# Nanobody design against bacterial holo-[acyl-carrier-protein] synthase

Target sequence: MIIAIGIDLIEISRIEEVFSRQGERFARRVFTDAEVEYCEARASRFASYAARFAAKEAAMKALGTGWADGIAWRDIEVVRDERGTPSLELRGRALARLAEVGASKAHLSLTHSNDLAMAQVILEA

Starting nanobody binder, numbered sequentially along its chain: QVQLQESGGGLVQAGGSLRLSCAVSGINALVDFSYWYRQAPGKQRELVAIINIIGRPKYADSAKGRFTISRDNTKNTVYLQMDNLKPEDTAVYYCNALLDDRHYWGQGTQVTVSS

The predicted pose of the binder on its target:
Amino acid sequence: MIIAIGIDLIEISRIEEVFSRQGERFARRVFTDAEVEYCEARASRFASYAARFAAKEAAMKALGTGWADGIAWRDIEVVRDERGTPSLELRGRALARLAEVGASKAHLSLTHSNDLAMAQVILEA
Amino acid sequence: QVQLQESGGGLVQAGGSLRLSCAVSGINALVDFSYWYRQAPGKQRELVAIINIIGRPKYADSAKGRFTISRDNTKNTVYLQMDNLKPEDTAVYYCNALLDDRHYWGQGTQVTVSS
């Protein structure tokens, strides 16, 4: 059963600008060490970062909290399965909220084209 | 200790402008989200604007088109530019920051808009 859906779209150049101004201060607040390691290994590193930021935003929308519930950015992690397919791992307040809305799984799809990155999250019971 | 200090409130005529500031001290990390709330006498506190870590804003309907939230991460300061002020904007304005799953509040600054 689908419980909720969240989607987010973001300019890759907007993420690049934040990195140019804030560097590690921004990265440490938003991305896990594993996410940073993956993104830094990509030729399109800012596209990879932007997609992951969009994933976190989409997850927050799907969880029904928006920006008010105190979910930390790093508690929503984009990970890869054994085939390299992106998926979500939720921790802390994000994981607690998943259970509160009656979901047991969060599905993720990512894409980017030109200056846009997009993520969709579907919560399933 | 994380502390928030609002400034920039005061008395202004209807149609005028004010710029509120909220300085965050006691940390050297970026805050995850920053908020402006307001509370008029006899009313419940209401959200005015939100800004996330990359500078994306959201506004309450009463603020759209007139108010602009912004942040300066170098100074750990959040601003609320309020234009075309109306008497119904009279309230105590509070800033709030979310850091590590915790909300921190300022003490508030009075904005009074005369007709």

All structures and binding outcomes here came from prediction, not measurement.

## 1. A29→Q + D32→E + F33→T

Computationally, the binder carrying A29→Q + D32→E + F33→T bound far less well than the starting sequence. Among these CDR1 residues, A29 had only grazed the target, D32 had formed a salt bridge with target R29, and F33 had rested against target M60, W67 and W73. The candidate could not be placed reliably. Threonine probably could not fill the ring's hydrophobic site, but no substitution was isolated.

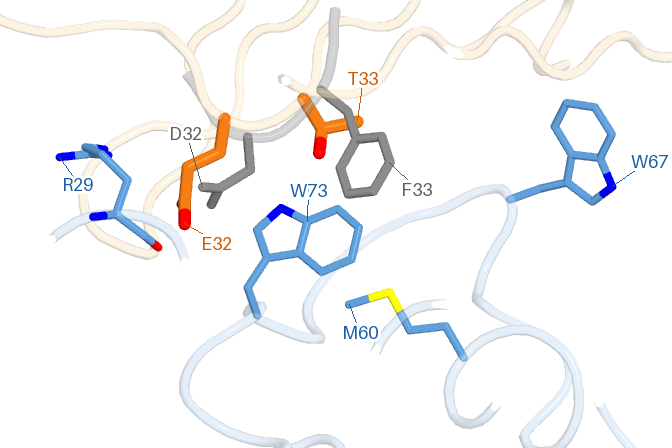
D32→E and F33→T beside target R29, M60, W67 and W73, with old side chains gray, new ones orange and target residues blue. Each close-up shows one of several predicted models, with close polar atoms joined by dashes; some don't hold up in repeat predictions, and the text doesn't count them.

## 2. K58→M

As a result of K58→M, predicted affinity increased. This CDR2 position lay against target W67 both before and after, while binder D32 gained packing with target R29 and binder I50 with target A68. Methionine is a plausible neighbor for tryptophan, but the unchanged local contact did not explain the gain. The candidate became the parent sequence.

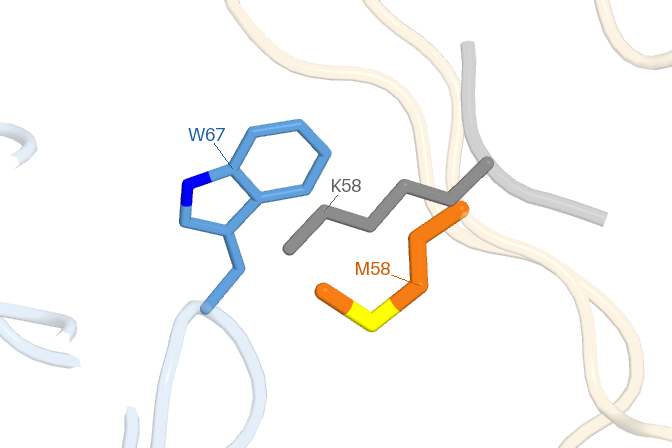
K58→M beside target W67.

## 3. F33→Y

For the F33→Y variant, the computed strength of binding shrank. Tyrosine kept target W67 and W73 and gained a hydrogen bond to E57, but lost M60. Binder H103 picked up a backbone partner in target A68, while D32 and I50 gave up contacts. A hydroxyl seemed poorly suited to this largely hydrophobic site, and F33 stayed.

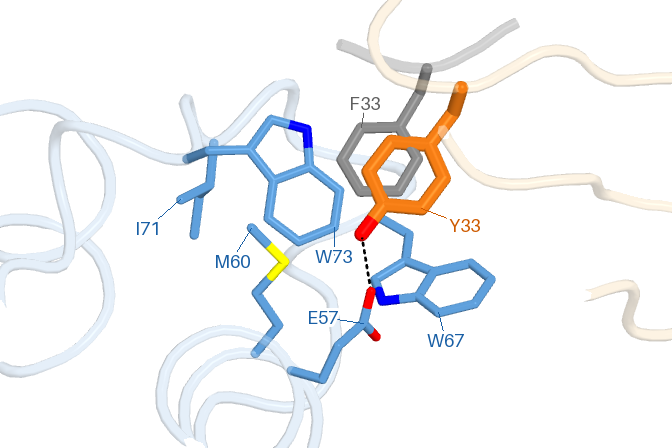
F33→Y among target E57, M60, W67, I71 and W73.

## 4. D32→Y

The model indicated that D32→Y greatly weakened the interface. Besides its salt bridge to target R29, the aspartate had nestled against A72 and W73, with a backbone hydrogen bond to the latter. No dependable pose emerged for tyrosine, whose ring may have been too bulky for that space. D32 was retained.

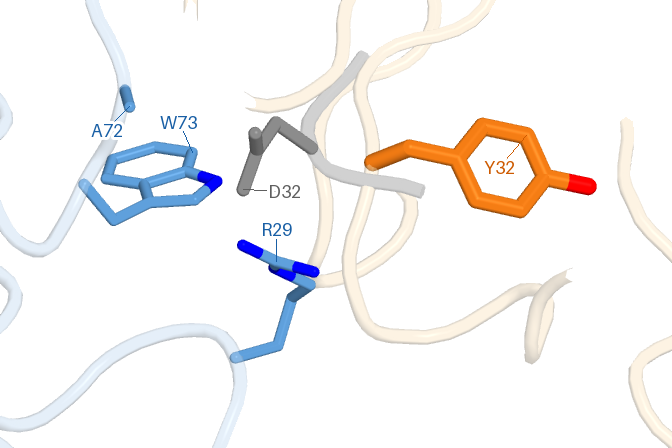
D32→Y laid onto the parent sequence's pose, with target R29, A72 and W73.

## 5. D32→I + N52→M + R56→H

The binder with D32→I + N52→M + R56→H was predicted to fall far short of the parent sequence. In CDR2, N52 had hydrogen-bonded to target E57, and R56 had formed salt bridges with target D8 and E57. The candidate's binding mode was uncertain. Removing these polar groups along with the D32 carboxylate probably left target charges without partners, though the blame could not be divided. None was kept.

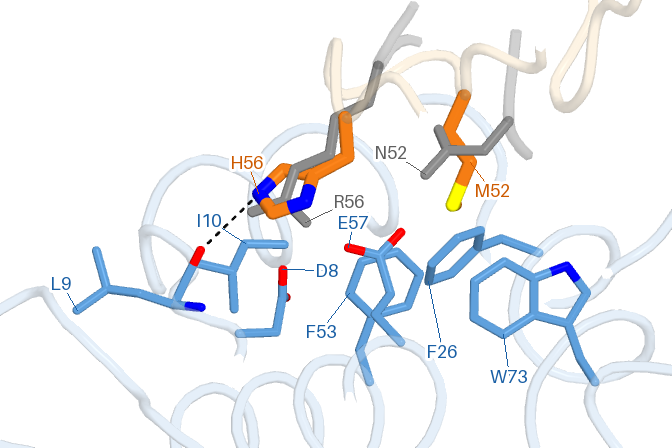
R56→H and N52→M with target D8, L9, I10, F26, F53, E57 and W73.

## 6. N28→Q + L30→F + R56→Q

Computationally, N28→Q + L30→F + R56→Q compared very unfavorably with the parent sequence. In CDR1, Q28 preserved the backbone hydrogen bond to target R25, while F30 kept target Q22 and F26 but lost R25. Neutral Q56 merely brushed the target, forfeiting the salt bridges to D8 and E57 and the hydrogen bond to the L9 backbone. That loss was the likeliest cause, though it was not tested alone. The candidate was dropped.

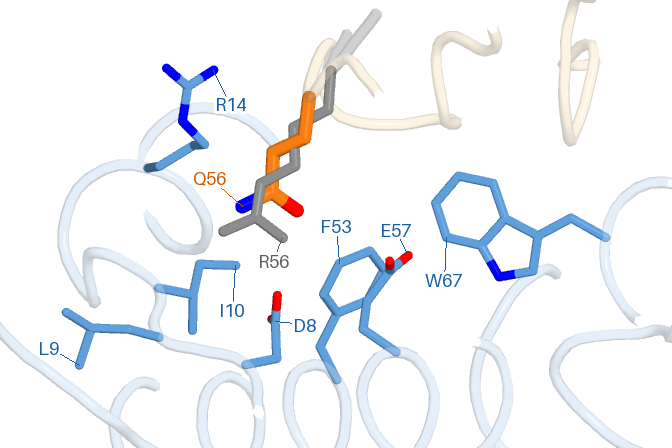
R56→Q with target D8, L9, I10, R14, F53, E57 and W67.

## 7. P57→T

With P57→T, predicted affinity rose. Both residues made only glancing contact with target W67, so direct packing did not explain the result. Binder D32 gained a hydrogen bond to the backbone of target W73, and releasing proline's constraint on CDR2 may have let the binder settle differently. T57 joined the parent sequence.

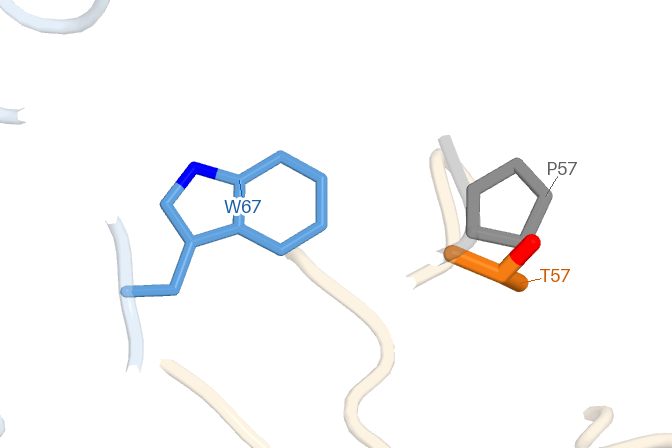
P57→T near target W67.

## 8. M58→E + L98→F + D101→R

For the M58→E + L98→F + D101→R variant, the modelled strength of binding grew. E58 still lay against target W67. In CDR3, the larger F98 extended leucine's contact with target G70 across I71 and A72, and R101 replaced a like-charge encounter with target D75 by a salt bridge. Broader packing and better charge matching were both plausible contributors. All three substitutions were carried forward.

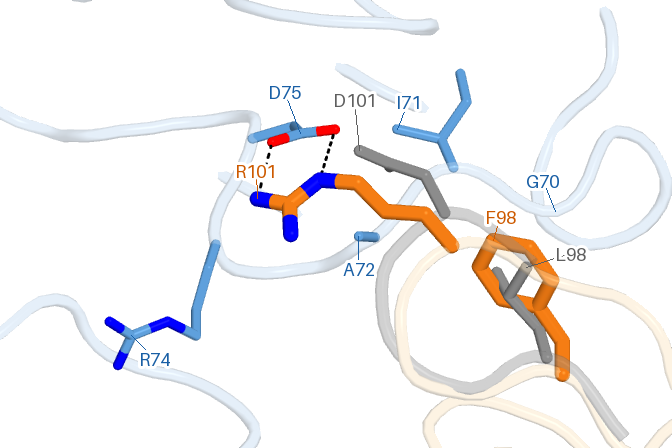
L98→F and D101→R beside target G70, I71, A72, R74 and D75.

## 9. V31→T + I53→V + G55→E

According to the model, V31→T + I53→V + G55→E left the interface about as strong as before. Position 31 in CDR1 remained peripheral. In CDR2, the shorter V53 lost target R29 but kept F26, V30, F53 and W73, while E55 formed a salt bridge with target R21. These effects may have cancelled, or each may have been small. The parent sequence stood.

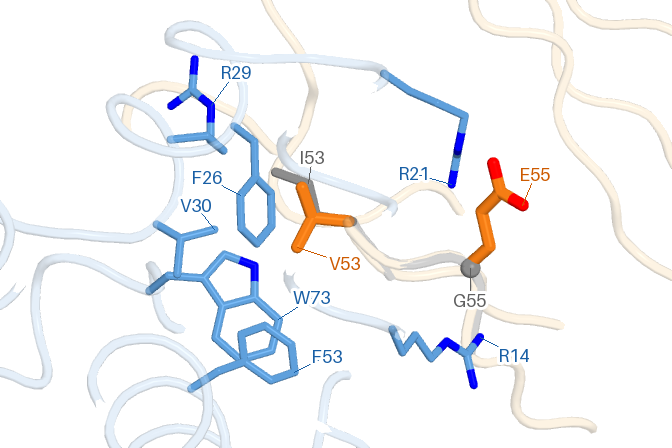
I53→V and G55→E with target R14, R21, F26, R29, V30, F53 and W73.

## 10. E58→K

The binder with E58→K roughly matched the parent sequence in predicted affinity. Contact with target W67 survived the charge reversal, suggesting that charge mattered little here and that the earlier methionine gain was not simply due to removing lysine's charge. E58 stayed.

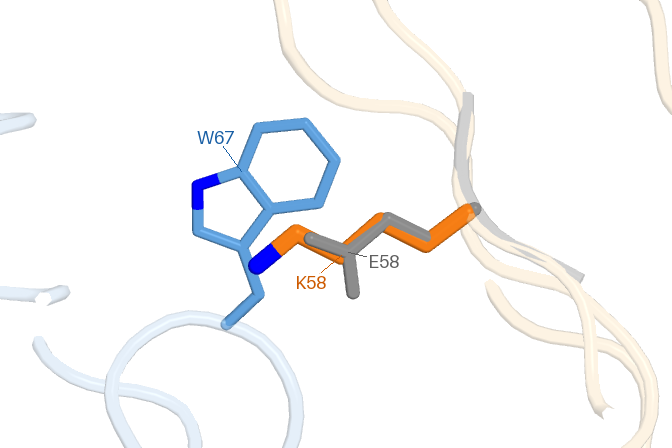
E58→K beside target W67.

## 11. E58→N

Computationally, the binder carrying E58→N bound comparably to the parent sequence. The shorter, neutral asparagine also rested on target W67, reinforcing the impression of a permissive position. It was not adopted.

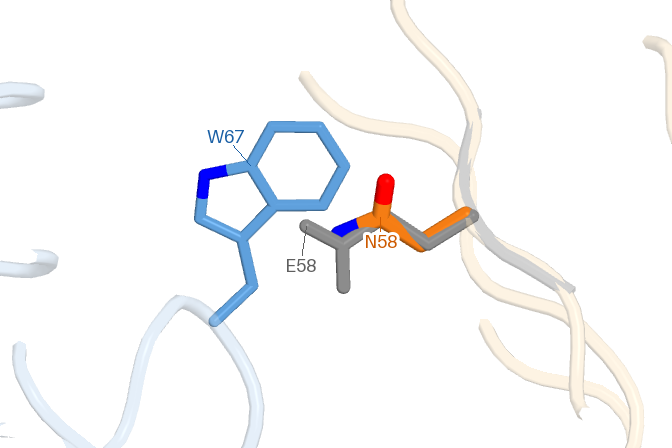
E58→N beside target W67.

## 12. Y35→W

As a result of Y35→W, predicted affinity decreased. This CDR1 tyrosine had hydrogen-bonded to the backbone of target W67, whereas tryptophan leaned on A68 and G70 instead. Binder D32 also lost its hydrogen bonds with target W73 and its packing against R29. The larger ring may have shifted the loop while giving up a well-placed hydroxyl. Y35 was retained.

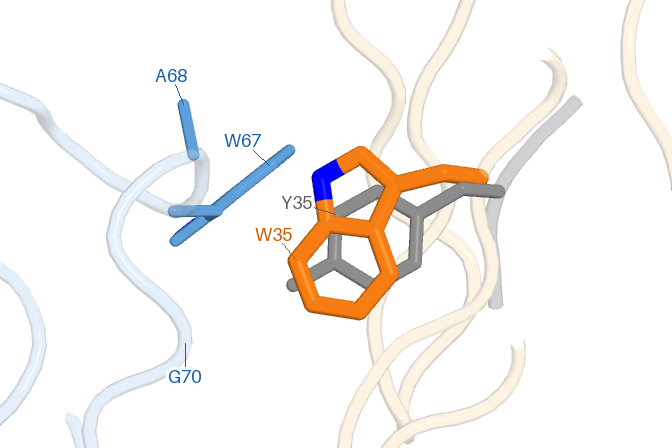
Y35→W with target W67, A68 and G70.

## 13. R101→S

For the R101→S variant, the computed strength of binding persisted. Serine gave up the salt bridge to target D75 and scarcely reached A72 or D75. The bridge therefore appeared dispensable, and the gain in candidate 8 more likely came from F98 or from removing the repulsive aspartate. R101 stayed.

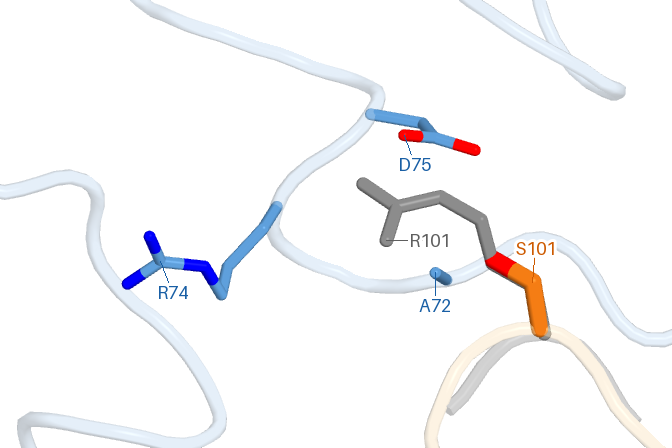
R101→S near target A72, R74 and D75.

## 14. N28→V + I54→L + F98→I

In the model, N28→V + I54→L + F98→I severely weakened the interface. V28 made a backbone hydrogen bond to target R25. In CDR2, L54 kept isoleucine's contacts with target R14, V18, F26 and F53 and added I10 and I15. However, I98 hardly reached target G70 and lost I71 and A72, while binder F33 came away from target W67. Losing the ring at 98 was a plausible but unisolated cause, and the candidate was discarded.

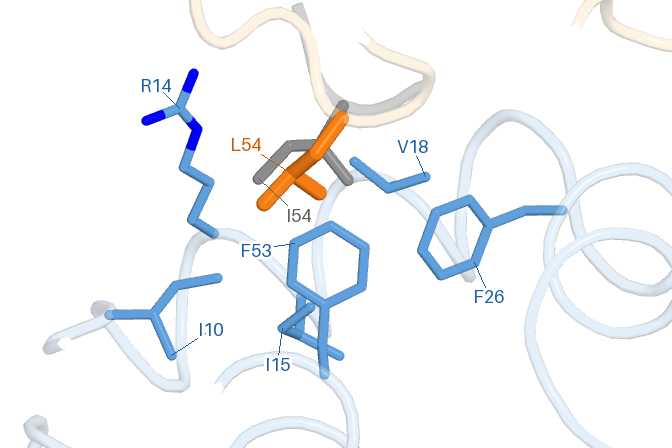
I54→L among target I10, R14, I15, V18, F26 and F53.

## 15. D32→S

The binder with D32→S was predicted to bind about as well as the parent sequence. Serine hydrogen-bonded to target W73 but had no salt bridge to R29, and binder R101 lost its bridge to target D75. Given the earlier tyrosine result, small size and hydrogen bonding seemed more important at 32 than charge. D32 stayed.

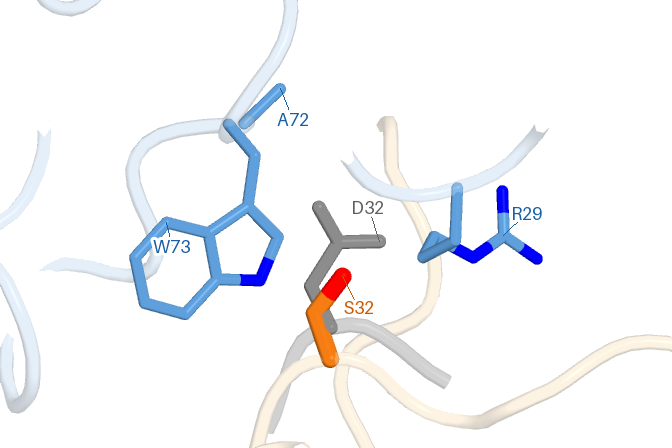
D32→S with target R29, A72 and W73.

## 16. F98→Y

Computationally, the binder carrying F98→Y compared unfavorably with the parent sequence. Tyrosine still covered target G70, I71 and A72 and added a hydrogen bond to the G70 backbone, while binder I54 lost packing against target R14. The contacts offered no clear explanation, though stripping water from the hydroxyl may have cost more than the new bond returned. F98 was kept.

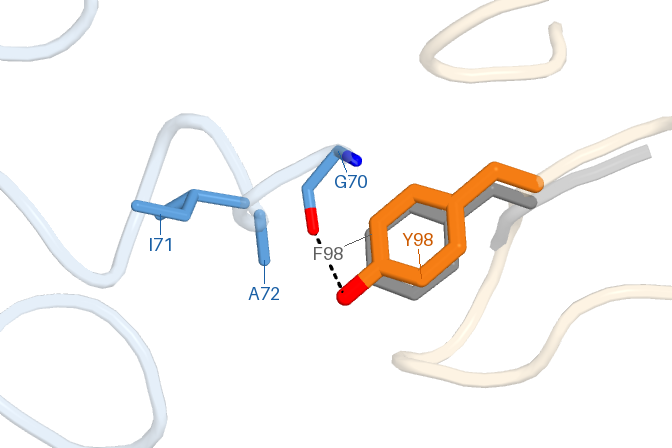
F98→Y against target G70, I71 and A72.

## Final design and target preferences

The best design was candidate 8, which differed from the start by P57→T + K58→E + L98→F + D101→R. It was predicted to bind far better than the starting sequence, with a confidently modelled interface.

Final sequence: QVQLQESGGGLVQAGGSLRLSCAVSGINALVDFSYWYRQAPGKQRELVAIINIIGRTEYADSAKGRFTISRDNTKNTVYLQMDNLKPEDTAVYYCNAFLDRRHYWGQGTQVTVSS

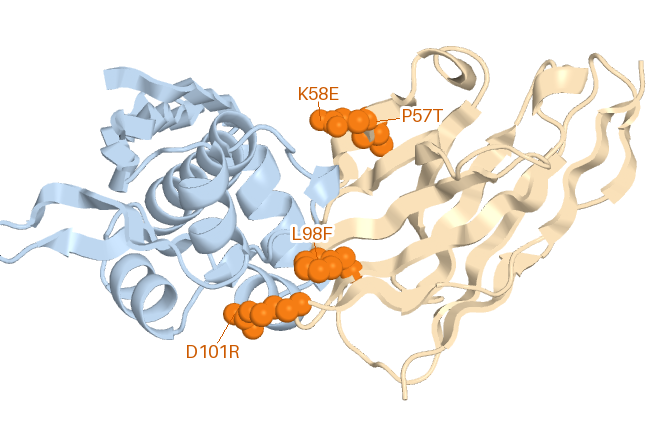
The whole final complex, with the target pale blue, the binder pale orange and side chains that differ from the start as orange spheres.

The predictions favored hydrophobic coverage of the target: binder F33 against M60, W67 and W73, F98 across the G70–A72 loop, and aliphatic residues at 30, 53 and 54 around the helical patch containing F26. Among polar contacts, they favored Y35 bonded to the target W67 backbone and a small hydrogen-bonding residue at 32. Binder N52 and R56, which engaged target E57 and, for R56, D8, also appeared worth preserving, although they were only changed in combinations.

Threonine was preferred to proline at binder position 57. Position 58 accepted varied side chains, and 101 accepted arginine or serine, with the original aspartate's closeness to target D75 a possible liability. The predictions argued against a bulky ring at 32, tryptophan at 35, and tyrosine at 33 or 98, where an added hydrogen bond still came with weaker modelled binding.